Biochemist: The target is the protein component of ribonuclease P from the Bacteroidota/Chlorobiota group, part of the enzyme that trims precursor tRNAs.

Its sequence is: MRIPASPCSHTPSVSDHCARSDERRRTFPPSYRLKRRRLIRSLFDRGRDDVQTVAVGCVRVLCRVVEREALGQDVPLQVGFAPGSRAESGVERNRIRRLLREVYRVHQYTLVDLFVCRPDALIVMMLFRGAPEQAEDGIERDLPRAMGQVAARFEEGAT

The starting minibinder, 93 residues long, is: SRELQEFIDLVQSYVDAIEELEAQGAAGDEEYFALLIDGMYFAMYETIEVMEGLGADPAIVKEAMKYFMQGDAENFLKVAEKFDKAYRKAMGQ

Predicted structure:
Amino acid sequence: MRIPASPCSHTPSVSDHCARSDERRRTFPPSYRLKRRRLIRSLFDRGRDDVQTVAVGCVRVLCRVVEREALGQDVPLQVGFAPGSRAESGVERNRIRRLLREVYRVHQYTLVDLFVCRPDALIVMMLFRGAPEQAEDGIERDLPRAMGQVAARFEEGAT
Amino acid sequence: SRELQEFIDLVQSYVDAIEELEAQGAAGDEEYFALLIDGMYFAMYETIEVMEGLGADPAIVKEAMKYFMQGDAENFLKVAEKFDKAYRKAMGQ
């Protein structure tokens, strides 16, 4: 007995094709930005034992699983970007933050897709800890790897 | 606005935590000190973005950016709080 369907070789409703033209893969809307003070503070609070850290090269990721209701938005995760304490100027810090955000946006579904079907959510801080002159190449190399390591921690424990 | 006030308060909370750690002789945990500094710069930067989004005059943004670049959280907060107060007054709040 075969399953019928050589089904849709044509992708059916890729409503994502229609509804998400040029922005479908890469938007980073405000609802996905980590904004709540208590949540942000919690990622930097050493008294907690539920903050996970992943470090790859010049990038460090702090993350913590929270109740969806804690976000105040109906989204599976929220993300913040910290340029690090080693930059010598605000211009340089601003550039590093933008690099972190841009690389995250391209790769965001590595994390978003893991949490869309979960009852909880992830809060994340992406930190650059390298020398400022290494930021462009370093973030492009290391942030996707760090995101992959974070994702691997959640892919095994679907509960 | 509420968002601006939350980030101002967040900057202040990192300043307080850093000062408390320094009073304890900060040498005990350099990694944690660096993380608190990272959090403070994150909050200061987000504050500037909110100020820009609320229409802060470029001169005010430039002044806040100056203190951000210097790591001068005290004067940064004075600029941000002054703008927040003026903004609330202009909006009838």

What is the site like?

Structural biologist: It spans helices, strands and loops. The target offers many basic side chains there, including R33, R37, R41, R46, R93, R97 and R129, along with nonpolar ones such as I40, F44 and M125. The binder meets it with three helices. All the structures and binding effects here are computed, and none is measured in an assay.

Biochemist: The first round is F68W, in the binder's helix 3. What happens?

Structural biologist: Predicted affinity decreases. F68 rests against the target's G90 and R93, and its backbone hydrogen-bonds to R93. The tryptophan cannot be placed reliably, so a poor fit for the larger ring is only a guess. The starting design remains the parent, the best so far, on which the next change is made.

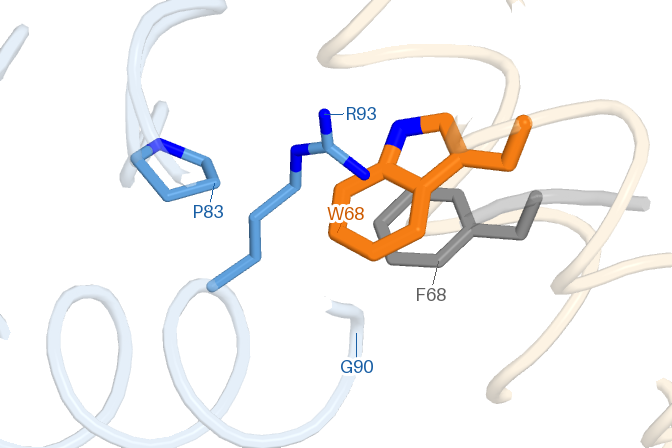
F68W near target P83, G90 and R93, with the old side chain gray, the new one orange and target residues blue. In every panel, a dashed line is a polar contact in that particular model; only those that persist from model to model count as bonds in the text.

Biochemist: What about Y45D, in helix 2?

Structural biologist: It is predicted to strengthen binding greatly, and becomes the parent. The tyrosine lies against target N94 and R97 and hydrogen-bonds to N94. Aspartate instead touches P83 and forms salt bridges with R93 and R97, suggesting that a compact negative charge suits this pair of arginines. Elsewhere, binder L35 gains contact with target F44 and binder E49 pairs with target R101, while binder D38 and F68 lose hydrogen bonds.

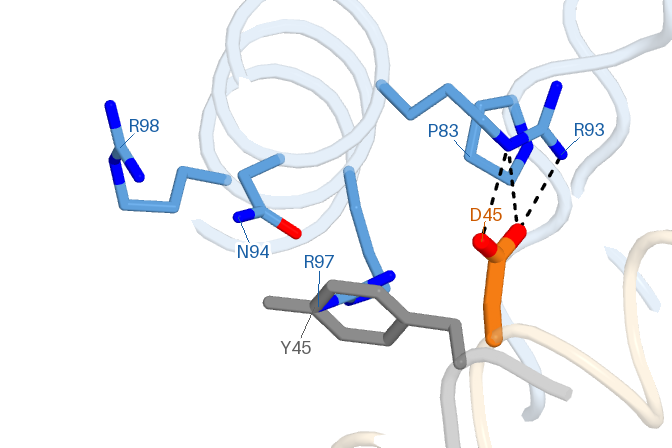
Y45D with target P83, R93, N94, R97 and R98.

Biochemist: How does L21Y, in helix 1, fare?

Structural biologist: The modelled interface deteriorates, so leucine stays. L21 only grazes target R46, and tyrosine finds no lasting partner. Binder E6 and Y41 also lose their packing against target R37 and R93, respectively, so the cost may be indirect.

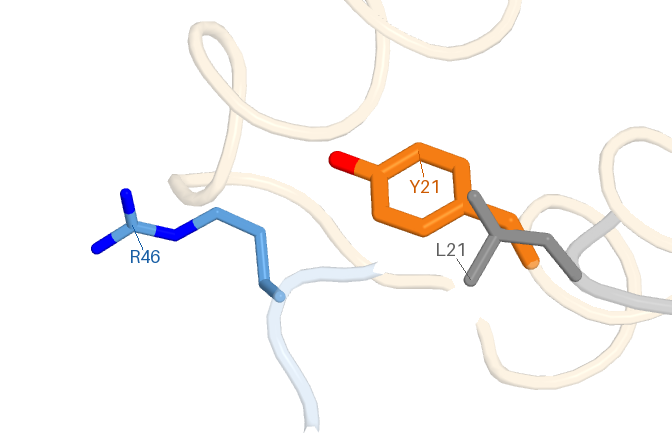
L21Y with target R46.

Biochemist: And E6D, near the start of that helix?

Structural biologist: Predicted affinity is essentially unchanged, and the parent keeps E6. Glutamate lies along target R37 and hydrogen-bonds to its backbone, whereas the shorter aspartate hardly reaches it. Binder E49 loses its link to target R101, but binder D9 gains a salt bridge with R37, which may compensate.

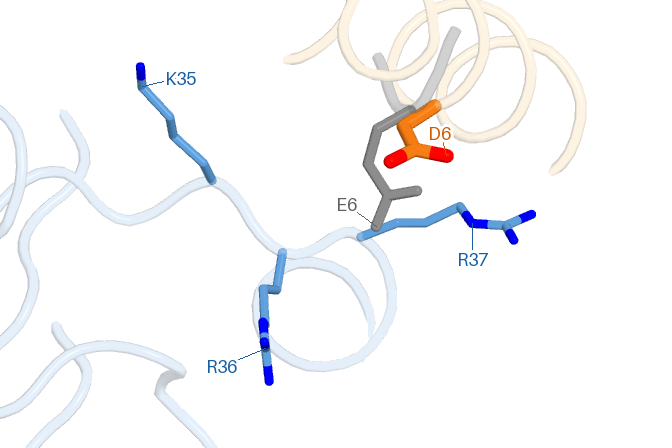
E6D with target K35, R36 and R37.

Biochemist: What does Y14I do, further along helix 1?

Structural biologist: It is expected to enhance affinity, and is carried forward. Direct contacts don't explain this: tyrosine sits against target R41 and F44, while isoleucine just brushes R41. Binder Y32 gains a hydrogen bond to the backbone of target F44, though binder E49 loses its bridges to target R97 and R101. Perhaps removing the tyrosine lets its neighbours settle better.

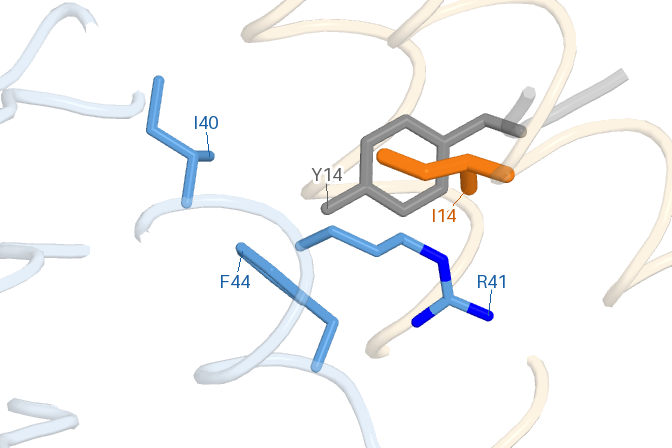
Y14I with target I40, R41 and F44.

Biochemist: Next is Y41F, in helix 2.

Structural biologist: Predicted affinity decreases sharply, so Y41 stays. Both rings lie against target S85 and R93, and the contacts leave the loss unexplained. Since only the hydroxyl is removed, I infer that a polar group is useful beside those polar residues.

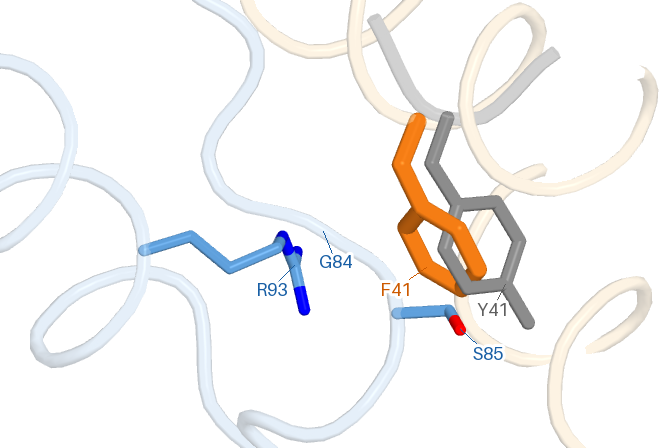
Y41F with target G84, S85 and R93.

Biochemist: And E46Q, on the same helix?

Structural biologist: That is predicted to weaken binding greatly, and is not kept. Glutamate forms a salt bridge with target R33, while glutamine only skims target F81 and R97. Binder M65 also shifts from target G90 to R93. Glutamine is about the same size as glutamate but neutral, which points to the lost charge as the cause.

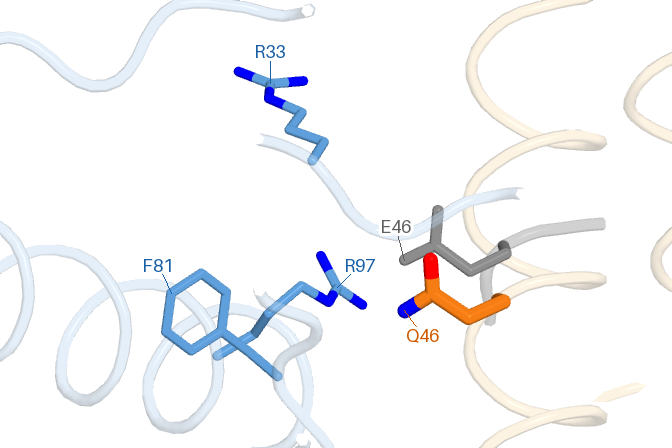
E46Q with target R33, F81 and R97.

Biochemist: Back in helix 1, what comes of I14F?

Structural biologist: The modelled interface improves, giving a new parent with F14 and D45. Where isoleucine scarcely reaches target R41, phenylalanine packs against both R41 and F44, as the original tyrosine does. A flat ring can lie against both an arginine and another aromatic. The order of the three variants suggests that this packing helps, but that tyrosine's hydroxyl costs more than its ring earns here.

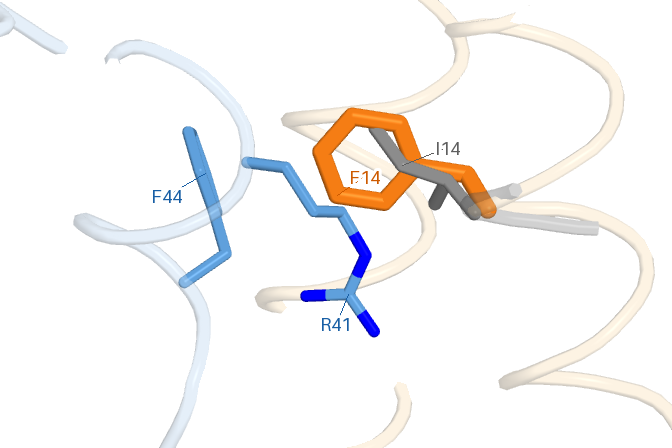
I14F with target R41 and F44.

Biochemist: How about E49Q, in helix 2?

Structural biologist: Expected affinity stays about level, and E49 is retained. Its salt bridge with target R33 gives way to a glancing contact between glutamine and target R97. The same substitution is very costly at binder position 46, so a salt bridge in a model does not by itself show how much a charge matters.

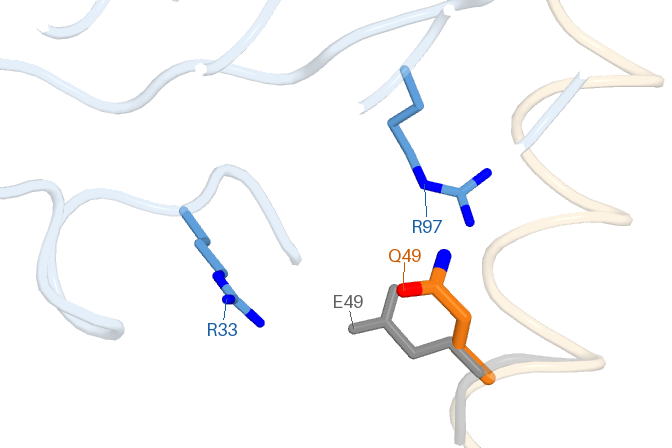
E49Q with target R33 and R97.

Biochemist: What happens with A34W, earlier in that helix?

Structural biologist: The modelled interface is neither better nor worse, so alanine stays. A34 is just within reach of target R129, and tryptophan leans on target S85 instead. Laying a large ring against a small polar loop residue apparently adds little.

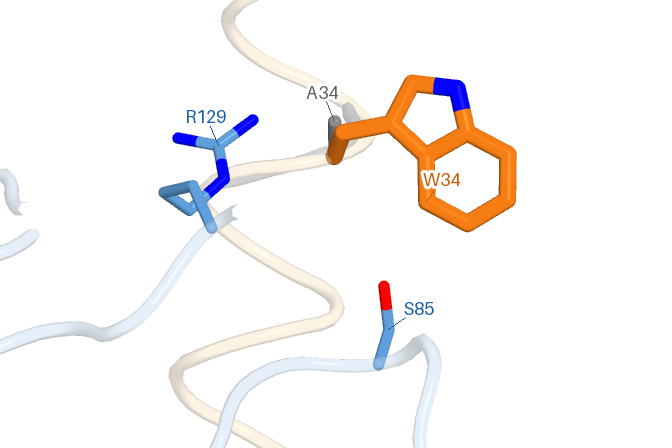
A34W with target S85 and R129.

Biochemist: And Y41M, in the middle of helix 2?

Structural biologist: It is expected to reduce affinity, and the parent stands. Methionine keeps the tyrosine's contacts with target S85 and R93, but has neither ring nor hydroxyl. Binder M65 and F68 lose their packing on target G90 and R93, although binder E49 regains a bridge to target R97. A flexible chain may support helix 3 less well. Why it costs less than phenylalanine is unclear.

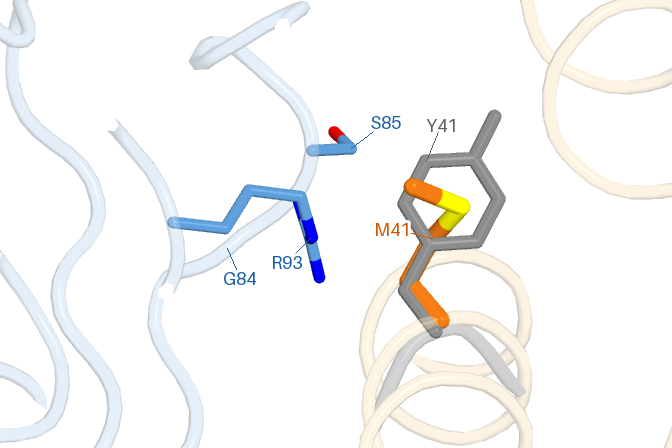
Y41M with target G84, S85 and R93.

Biochemist: One helical turn along, what does D45N do?

Structural biologist: Predicted affinity decreases steeply, so D45 stays. Asparagine touches target P83 and R93, but the salt bridges to R93 and R97 are gone. Binder E49 picks up R97 without making good the loss. Because the shape hardly changes, this is good evidence that the charge matters.

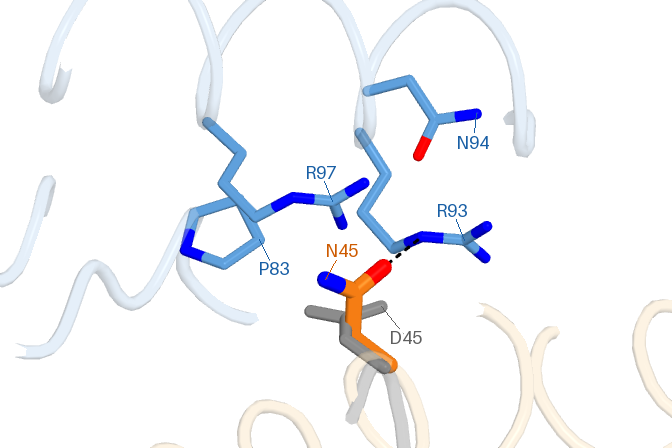
D45N with target P83, R93, N94 and R97.

Biochemist: What about Y41H, also in helix 2?

Structural biologist: Binding is predicted to be much the same, and the parent keeps tyrosine. Histidine gives up contact with target R93, but stays against S85 and adds a hydrogen bond to it. Target R97 trades binder D45 for E49 as its partner. Taken with phenylalanine and methionine, this suggests that the position prefers a ring bearing a polar group.

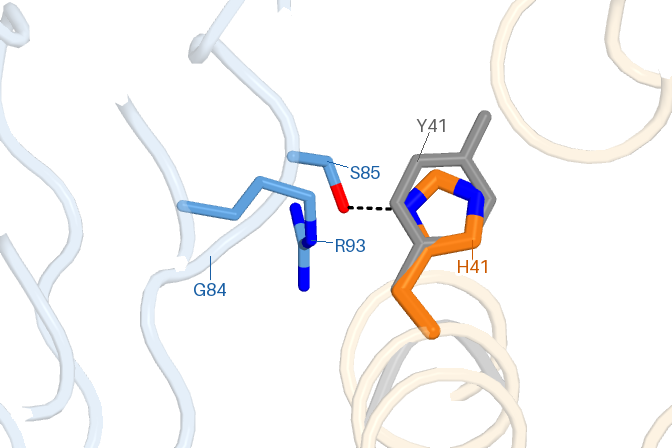
Y41H with target G84, S85 and R93.

Biochemist: And the neighbouring change, F42W?

Structural biologist: The modelled interface deteriorates, so F42 remains. Phenylalanine nestles among target I40, G80, F81, A82 and M125. Tryptophan hydrogen-bonds to the F81 backbone but no longer packs against G80 or F81. Binder E6 and F7 also lose packing on target R37 and K35. The bigger ring may fit this nonpolar patch poorly and disturb helix 1.

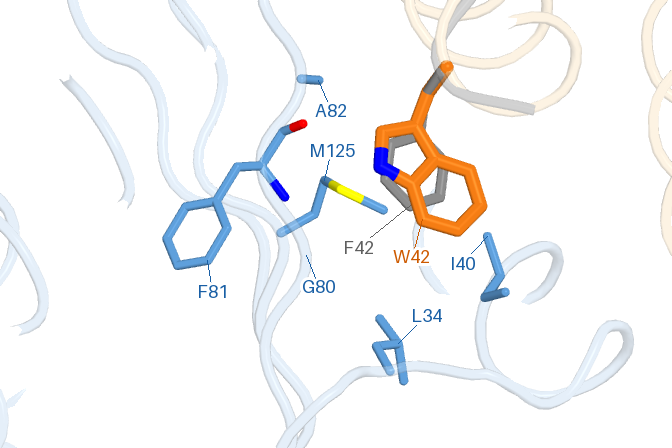
F42W with target L34, I40, G80, F81, A82 and M125.

Biochemist: How does E6A, in helix 1, compare with the parent?

Structural biologist: Predicted affinity hardly moves, and the change is not adopted. In this parent, E6 packs against target R37 and forms a salt bridge with it, while alanine makes only faint contact. As with aspartate, the pairing seems dispensable, perhaps because water competes well for these charges.

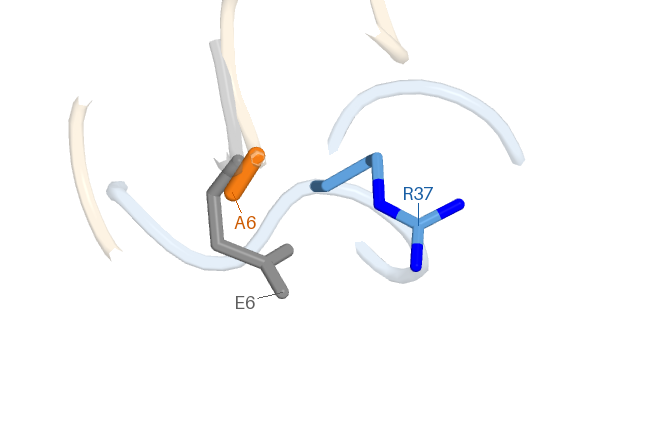
E6A with target R37.

Biochemist: What is the result of D45F, in helix 2?

Structural biologist: It is predicted to weaken binding, so aspartate is kept. Phenylalanine lies against target N94 and R97, much like the starting tyrosine, and cannot form the salt bridges with R93 and R97. Binder E49 gains a bridge to R97, while binder E31 loses one to target R129. Ring packing may partly offset the missing charge, but the contacts don't establish why the penalty is smaller than for asparagine.

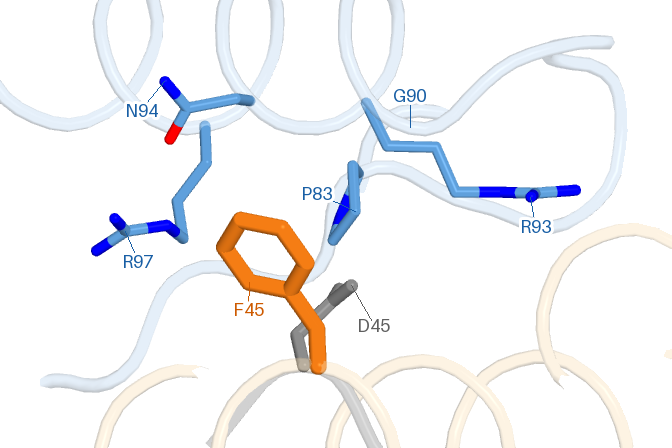
D45F with target P83, G90, R93, N94 and R97.

Biochemist: And F42Y, on the same helix?

Structural biologist: The modelled interface holds steady, and the parent keeps F42. Tyrosine makes the same contacts with target I40, G80, F81, A82 and M125. The patch appears to accept a hydroxyl without rewarding it.

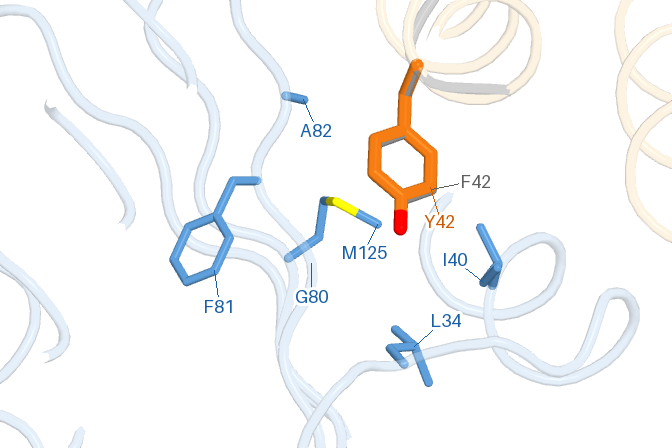
F42Y with target L34, I40, G80, F81, A82 and M125.

Biochemist: Which design comes out best overall?

Structural biologist: The one carrying Y14F+Y45D. Its predicted affinity is far above that of the start, and its interface is modelled with confidence.

Its sequence is: SRELQEFIDLVQSFVDAIEELEAQGAAGDEEYFALLIDGMYFAMDETIEVMEGLGADPAIVKEAMKYFMQGDAENFLKVAEKFDKAYRKAMGQ

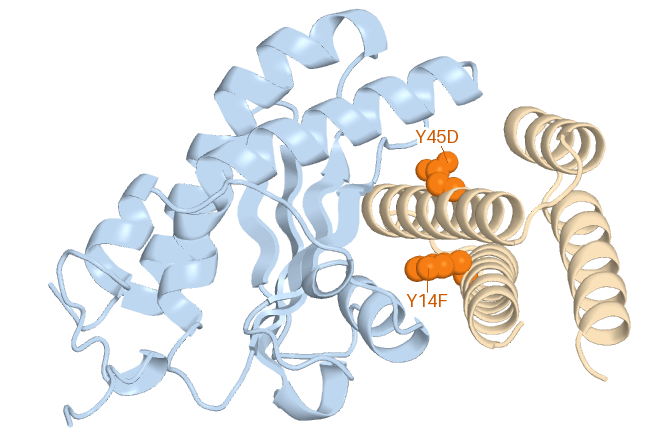
The whole final complex, with the target pale blue, the binder pale orange and the side chains of Y14F+Y45D as orange spheres.

Biochemist: So what does this target want from a binder?

Structural biologist: The predictions favor well-placed acids around closely fitting rings, with helix 2 carrying much of the interface. They favor aspartate at binder position 45, facing target R93 and R97, and glutamate at 46, although its bridge to target R33 is not evident in the final model. Binder position 42 suits phenylalanine or tyrosine against the target's patch around I40 and M125. Position 41 suits a polar ring, tyrosine or histidine, beside target S85. On helix 1, phenylalanine is the best of those tried at 14, against target R41 and F44.

Binder D29, E31 and D38 add salt bridges to the target's arginines, and binder L10 and L35 add nonpolar packing, but no round tests them. Binder positions 6, 34 and 49 tolerate the changes tried. The predictions argue against neutralizing 45 or 46, putting a nonpolar residue at 41, enlarging 42 or 68 to tryptophan, and placing tyrosine at 14 or 21.